# Nanobody design against a CopG domain protein

The target was a ribbon-helix-helix CopG domain-containing protein from Geminocystaceae, possibly one domain of a longer chain. Its site combined helical surfaces with an N-terminal loop and a short loop between helices.

Target sequence: MKKKLFTPIYDENKVRFNLSIDPRLKQKLEELKAKNDISISERVEALYRQHQKIIEGIEVPQSLFLRRKGQRGVGMYSENQQVRVTCGIHITPSAKKFLELSAKQKGTDCSKLIELALKQIYD

Starting nanobody: QVQLQESGGGLVQAGGSLRLSCAASEHKGVIFVTGWFRQAPGKEREFVAAILWNDGDTYYADSVKGRFTISRDNAKRTQYLQMSSLKPEDTAVYYCAAGDIFTGVPEPKRWDYWGQGTQVTVSS

Here is the predicted structure of the unmutated complex.
């Protein structure tokens, strides 16, 4: 058990959340966990607790629309061929609600919003 | 990446005061927390103080609480550690540190960016 100088300020039972993200991002987050012992769950919770400004400022790429306009051949999207991997994480209901509402406001899903935010910070 | 530069270390008599400064290079706004660690000869690097850049909340190790004050000047990208009532036990190299996340765990490995350190020596 790691020493704690300060008690976590979250007075909520964490809930399971399935995160579906770019495998390269997952690999990066696992490398960071090995380096500084901060889990994917902690980093996602921090998006709510510590980085709301980043979430509020995320612009959802219009690459899907751009690729449909410039694509050769029907139904071919290079970005849509990207495999996603699932991470089971635990975050507070407040963090989950914030991220879900933020994703809805931006017209995207929660995993995509989280992926974009984490890529901005860690890529 | 973020570069941190400490200044203000030196020799001071017990009971005296000293102010350390840490200037950060330009960053993309991903820094959430800055703070100080210290390392005395033969000891592990230990947490001293931290300040959160969202609301200015501060945290202190028990050994310095009430004697040290951390503050910041966002326009100058600089944080400060005001040290008062110094004791010989405060003698150490003081390191400025910064991170994108504050987990409440005082372990040095949880911090991404570090300065080179500045010596503080408190004589009896």
């Amino acid at each position: 058990m790691k020493k704690k100088l300060f008690t976590p300020i979250y007075d909520e039972n964490k809930v399971r959340f399935n995160l579906s993200i770019d495998p390269r991002l997952k690999q990066k987050l696992e490398e960071l966990k090995a380096k500084n012992d901060i889990s994917i769950s902690e980093r996602v919770e921090a998006l709510y607790r510590q980085h709301q400004k980043i979430i509020e400022g995320i612009e959802v790429p219009q690459s899907l629309f751009l690729r449909r306009k410039g694509q050769r051949g029907v139904g071919m999207y290079s970005e849509n061929q990207q495999v996603r991997v699932t991470c089971g994480i635990h975050i507070t209901p407040s963090a989950k609600k914030f991220l879900e509402l933020s994703a809805k406001q931006k017209g995207t899903d929660c995993s995509k919003l989280i992926e974009l935010a984490l890529k901005q910070i860690y890529d | 990446q973020v570069q941190l530069q400490e200044s203000g270390g030196g020799l001071v008599q017990a009971g005296g005061s000293l102010r350390l400064s840490c200037a950060a290079s330009e960053h993309k706004g991903v820094i959430f927390v800055t703070g100080w660690f210290r390392q005395a000869p033969g000891k592990e690097r230990e947490f001293v103080a931290a300040i959160l850049w969202n609301d200015g909340d501060t945290y202190y190790a028990d050994s310095v609480k009430g004697r040290f004050t951390i503050s910041r000047d966002n326009a100058k990208r600089t944080q400060y550690l005001q040290m008062s009532s110094l004791k010989p036990e405060d003698t150490a190299v003081y390191y400025c540190a910064a991170g994108d996340i504050f987990t409440g765990v005082p372990e040095p490995k949880r911090w991404d960016y570090w300065g080179q350190g500045t010596q503080v020596t408190v004589s009896s």

All structures and binding effects here came from computational prediction, not laboratory tests. Residues are numbered sequentially along each chain rather than by an antibody scheme. Each trial edited the nanobody and was compared with the parent sequence, the best design up to that point.

Trial 1. E107L and R110F replaced two charged CDR3 residues. Glu107 had rested against target Lys2, while Arg110 had formed salt bridges with target Asp37 and Glu42, bonded to the Asp37 backbone and touched Ile38. The predicted call was reduced binding. No reliable pose emerged. Losing the salt bridges was a plausible cause, but the two edits could not be separated.

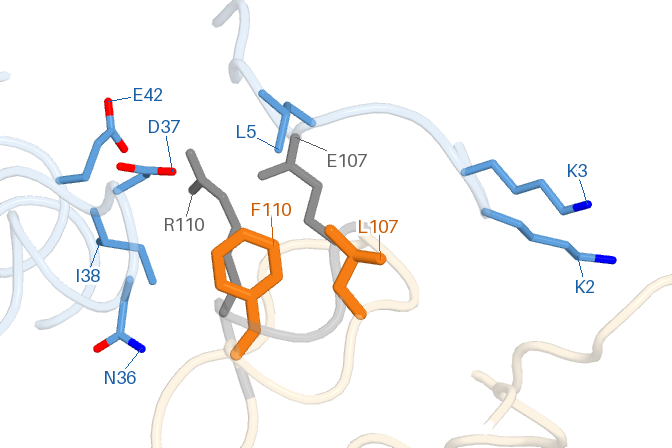
E107L and R110F near target Lys2, Asp37, Ile38 and Glu42, with old side chains gray, new ones orange and target residues blue. Here and below, any dashes link polar atoms that lie close in one sampled model; some don't hold up in repeat predictions, and the text doesn't count them.

Trial 2. F32Q changed a CDR1 phenylalanine that had packed against target Gln50. Predicted affinity stood about level with that of the parent sequence, which was kept. Gln32 touched target Gln50 and His51, suggesting that this polar patch did not need an aromatic partner.

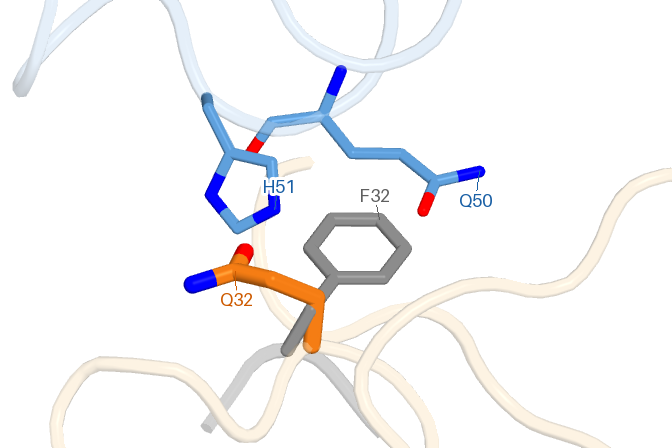
F32Q beside target Gln50 and His51.

Trial 3. G104V added a side chain in CDR3, where glycine had made a backbone-to-backbone hydrogen bond with target Phe6. Carrying it, the binder was greatly impaired in predicted binding. The model could not place it with confidence. A branched side chain probably crowded the close backbone approach or disfavored a conformation open to glycine.

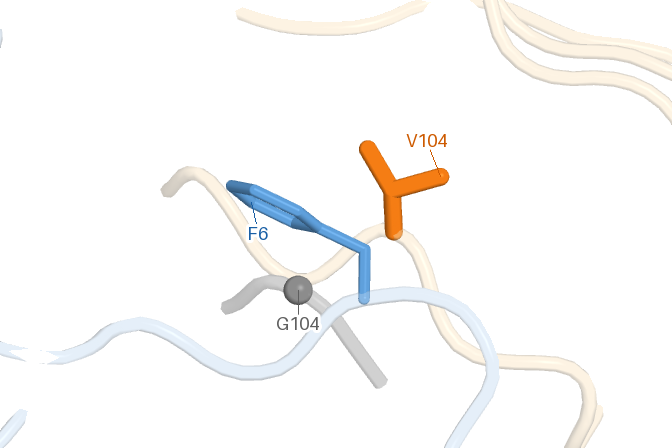
G104V beside target Phe6.

Trial 4. I101A shortened a CDR3 residue that had nestled against target Ile38, Arg43 and Ala46. It rendered the binder less potent in the prediction. No dependable pose was found, and a methyl group was presumably too small to fill this largely nonpolar hollow.

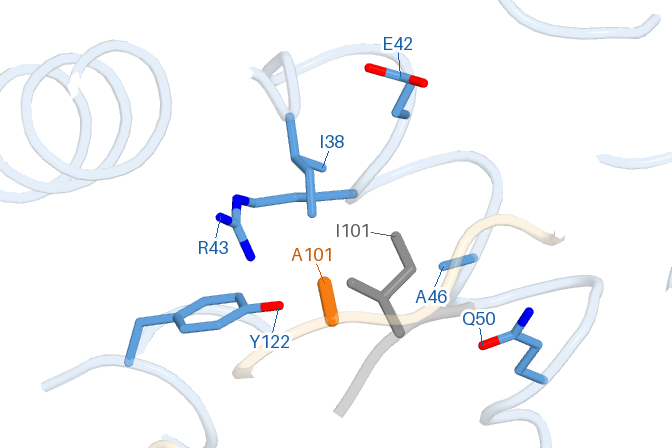
I101A among target Ile38, Arg43 and Ala46.

Trial 5. F32S put a small polar residue in place of the ring that lay against target Gln50. Here the computed call was that binding went up, and the edit entered the parent sequence. Ser32 hydrogen-bonded to Gln50, and binder Val30 gained contact with target Ile54. Since glutamine had made no difference, the benefit likely came from a short, well-placed hydroxyl rather than polarity alone.

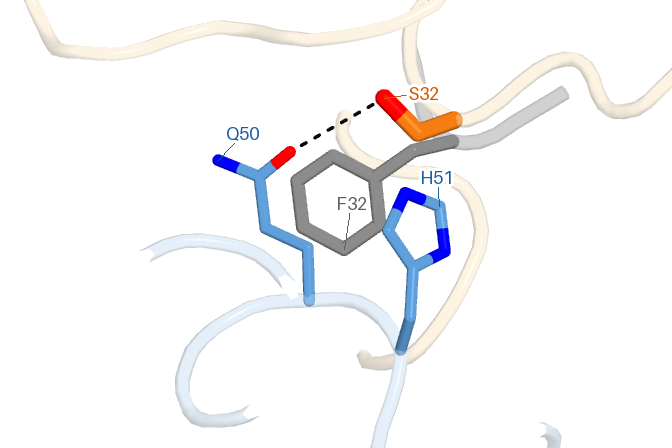
F32S beside target Gln50 and His51.

Trial 6. F102M altered a CDR3 residue whose backbone had hydrogen-bonded to target Gln50. With this edit, the expected result was a loss of binding. Met102 kept that bond and packed against Gln50, and binder Asp100 gained bonds to target Gln50 and His51. However, binder Val30 lost target Ile54, and binder Ile101 lost target Ala46. The rigid ring may have helped to position the surrounding nonpolar contacts.

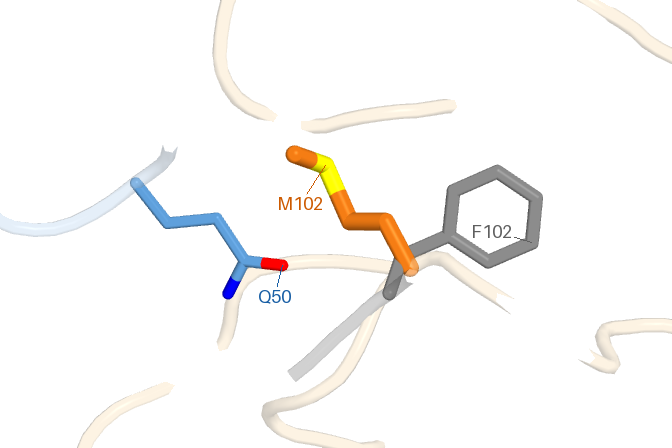
F102M beside target Gln50.

Trial 7. D100P replaced a CDR3 aspartate that, in the parent sequence, only packed against target Tyr122. The predicted call was enhanced binding, and the edit was carried forward. Pro100 touched both Ile121 and Tyr122 of the target, and its backbone bonded to target His51. An uncharged residue may have suited these hydrophobic neighbors better than a carboxylate.

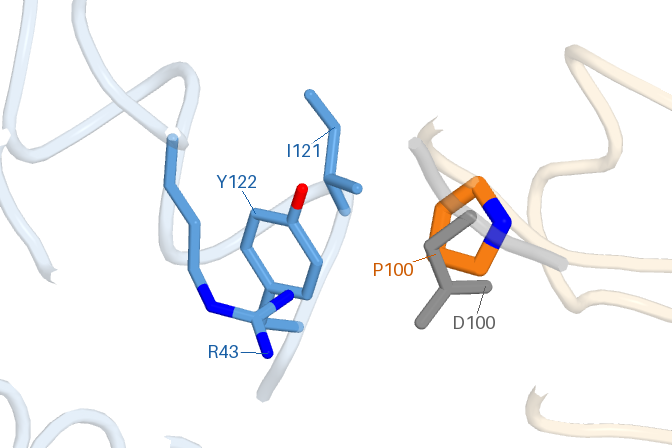
D100P near target Arg43, Ile121 and Tyr122.

Trial 8. N54D was combined with P106T. Asn54 in CDR2 had bonded to the backbone of target Arg49 and touched Gln50, while Pro106 in CDR3 had packed against target Phe6. Modelled affinity fell far below that of the parent sequence. Asp54 held no steady contact, and Thr106 only grazed target Leu5. Aspartate cannot donate a hydrogen bond as asparagine does, and threonine lacks proline's ring, so either edit could have contributed.

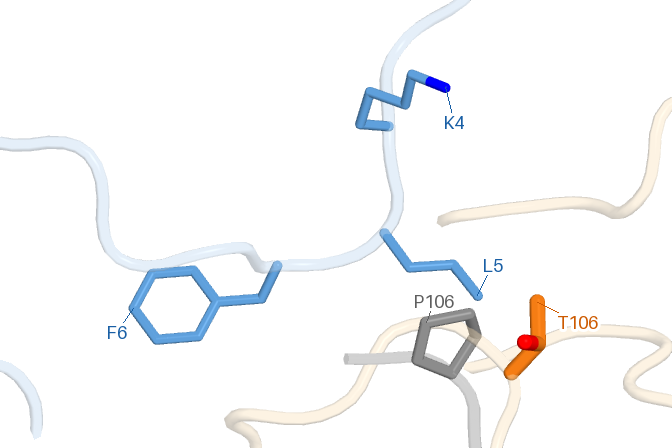
P106T near target Lys4, Leu5 and Phe6.

Trial 9. P100N and T103V both lay in CDR3. Pro100 had contacted target His51, Ile121 and Tyr122, and Thr103 had touched target Ile38. Carrying both, the binder was improved in predicted binding and became the parent sequence. Asn100 preserved proline's contacts, and Val103 packed against target Glu42 as well as Ile38. Binder Ser32 added packing on target Gln50, though binder Arg110 lost its salt bridge to Glu42. Swapping a hydroxyl for a methyl plausibly suited Ile38, but neither edit was tested alone.

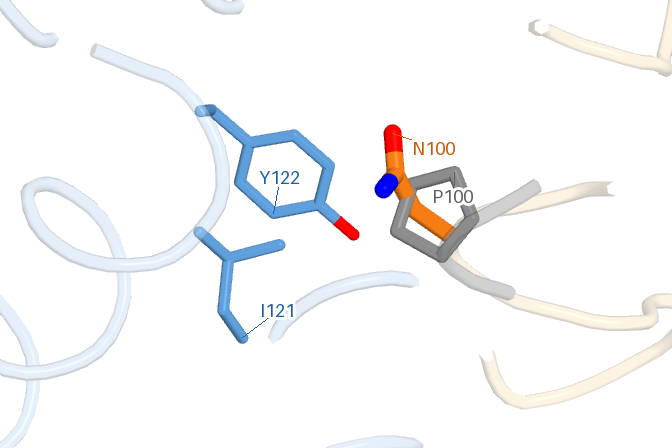
P100N beside target Ile121 and Tyr122.

Trial 10. D112N neutralized a CDR3 aspartate that had only brushed target Asn36. It made the binder much less potent in the model. Asn112 nevertheless hydrogen-bonded to Asn36, while binder Ile101 lost contact with target Glu42. These small shifts did not explain so large a drop, though the charge may have supported the loop's shape.

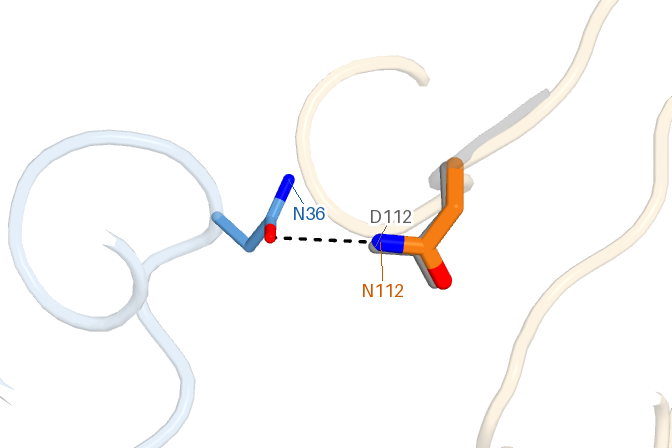
D112N beside target Asn36.

Trial 11. P106L exchanged the proline resting on target Phe6 for a larger, more flexible residue. Computed binding was down. Leu106 scarcely reached target Lys4. Binder Phe47 lost its contact with Phe6 and binder Ile101 lost target Glu42, although binder Ser32 gained a bond to target His51. Proline's compact ring probably helped seat the target's N-terminal loop in a way that hydrophobicity alone could not.

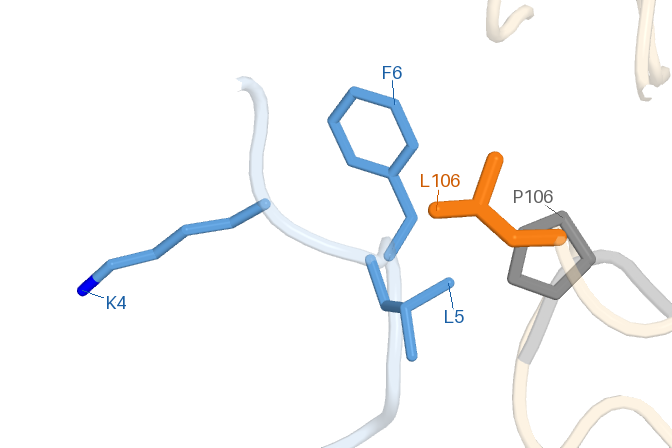
P106L near target Lys4, Leu5 and Phe6.

Trial 12. T34V changed a CDR1 residue with no steady target contact. The expected result was essentially no change in binding, and the edit was not kept. Val34 also stayed clear of the target, which likely explained the indifference. Binder Ser32 gained a bond to target His51, while binder Val103 lost target Glu42.

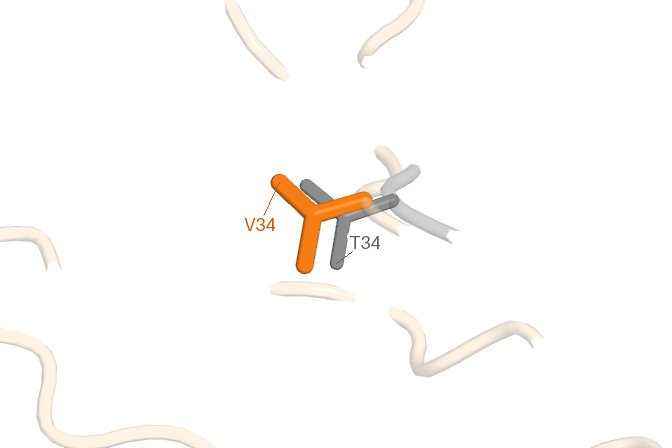
T34V, with no target residue close enough to be drawn.

Trial 13. R110K replaced the arginine that had held target Asp37 through a salt bridge and a backbone hydrogen bond while packing on Ile38. The prediction showed no appreciable effect on binding, so arginine stayed. Lys110 lacked the salt bridge but bonded to the backbones of target Asn36 and Asp37 and still touched Ile38. Binder Phe47 and Gly104 also picked up target Leu5. A long, positive hydrogen-bond donor appeared sufficient here.

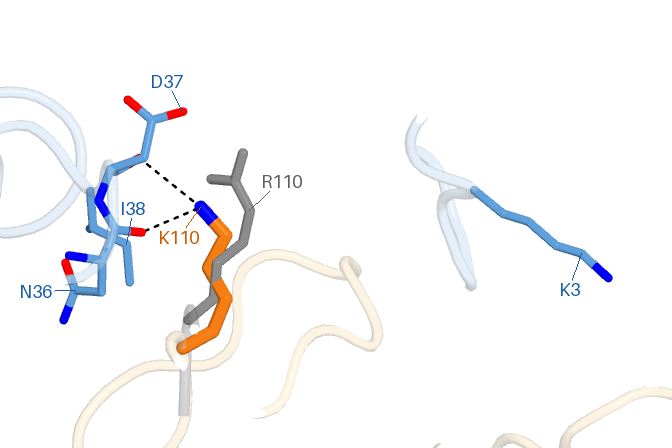
R110K near target Asn36, Asp37 and Ile38.

Trial 14. F102Y and G104W enlarged two CDR3 residues. Phe102 had bonded through its backbone to target Gln50, and Gly104 had paired with the backbones of target Phe6 and Thr7. Predicted affinity stood far below that of the parent sequence. No trustworthy pose remained. Tryptophan blocking the backbone pairing would fit the result for G104V, but the tyrosine's share was unknown.

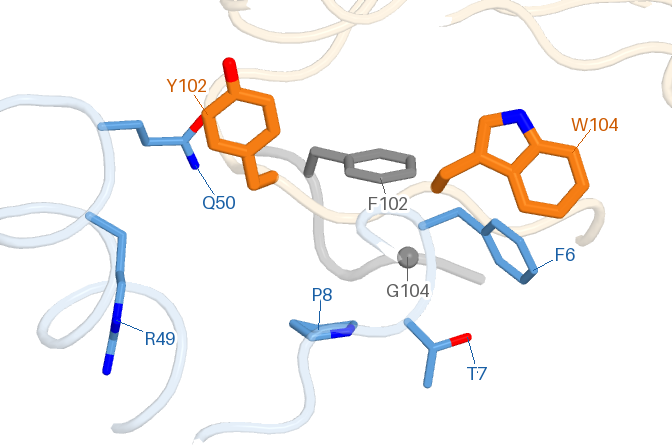
F102Y and G104W near target Phe6, Thr7 and Gln50.

Trial 15. S32Y came with V103A. Ser32 had bonded to and packed against target Gln50, and Val103 had touched target Ile38 and Glu42. With both, the binder was severely impaired in modelled binding. The pose shifted, with Tyr32 lying against target Phe6 and Gln50, and Ala103 only skimming target Phe6 and Thr7. Binder Asn100 lost target His51 and Ile121, and binder Phe47 lost Phe6. Added bulk in one place and lost packing in the other may each have helped displace the binder.

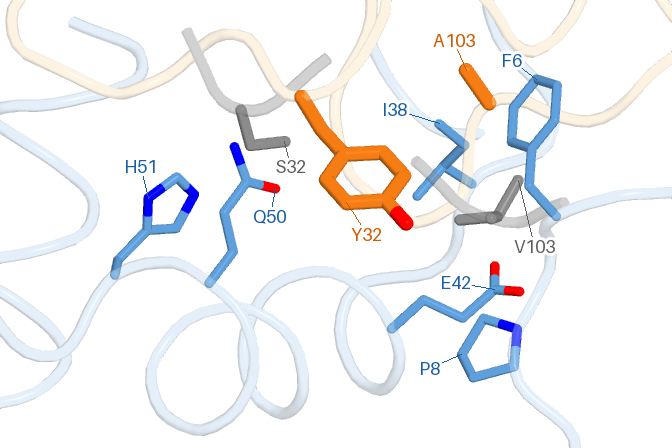
S32Y and V103A near target Phe6, Ile38, Glu42 and Gln50.

Trial 16. P106V and D112Y replaced the proline against target Phe6 and the aspartate at the edge of target Asn36. Together they left the binder far less potent in the prediction. Its placement became uncertain. Both positions had already proved sensitive to single edits, so both might have contributed.

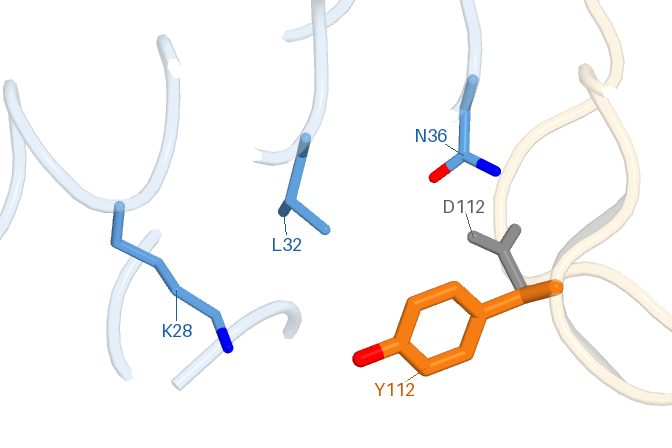
D112Y near target Lys28, Leu32 and Asn36.

Trial 17. K109H changed a CDR3 lysine whose backbone had hydrogen-bonded to target Asn36. Computed binding was about flat, and the parent sequence was retained. His109 kept the bond and added packing against Asn36. The side chain probably mattered little because the bond came from the main chain.

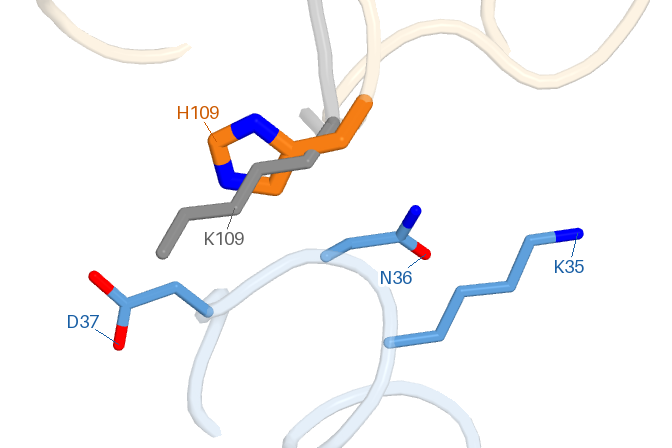
K109H near target Lys35, Asn36 and Asp37.

The best design came from trial 9 and differed from the start by F32S, D100N and T103V. It was predicted to bind far better than the starting nanobody, with a confidently modelled interface.

Final sequence: QVQLQESGGGLVQAGGSLRLSCAASEHKGVISVTGWFRQAPGKEREFVAAILWNDGDTYYADSVKGRFTISRDNAKRTQYLQMSSLKPEDTAVYYCAAGNIFVGVPEPKRWDYWGQGTQVTVSS

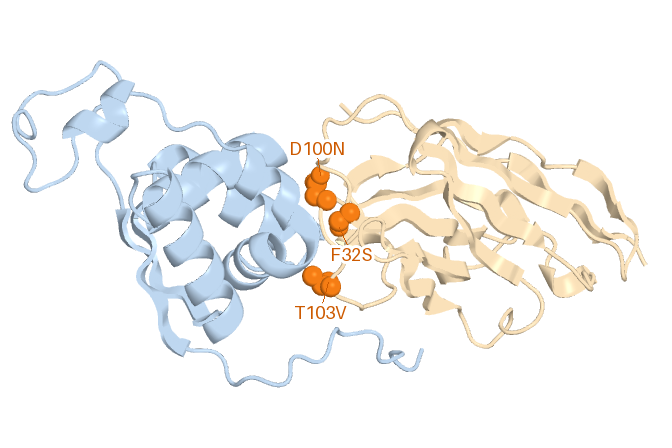
The final complex, with the target pale blue, the binder pale orange and side chains that differ from the start as orange spheres.

For this target, the predictions favored an interface carried mainly by CDR3. Binder Gly104 paired with the backbone of target Phe6 and Thr7, while binder Pro106, Phe47 and Tyr59 packed against Phe6. The patch around target Ile38 suited branched nonpolar side chains, namely binder Ile101 and, on less direct evidence, Val103. Target Gln50 suited a small hydroxyl at binder position 32 and a backbone bond from position 102, where phenylalanine outperformed methionine. Uncharged residues were favored at binder position 100, beside target Ile121 and Tyr122, and either arginine or lysine served at binder position 110, facing target Asp37. Binder positions 34 and 109 tolerated the substitutions tried. The predictions argued against adding a side chain at binder position 104, shrinking Ile101, replacing Pro106 or neutralizing Asp112, despite that aspartate's faint contact with the target.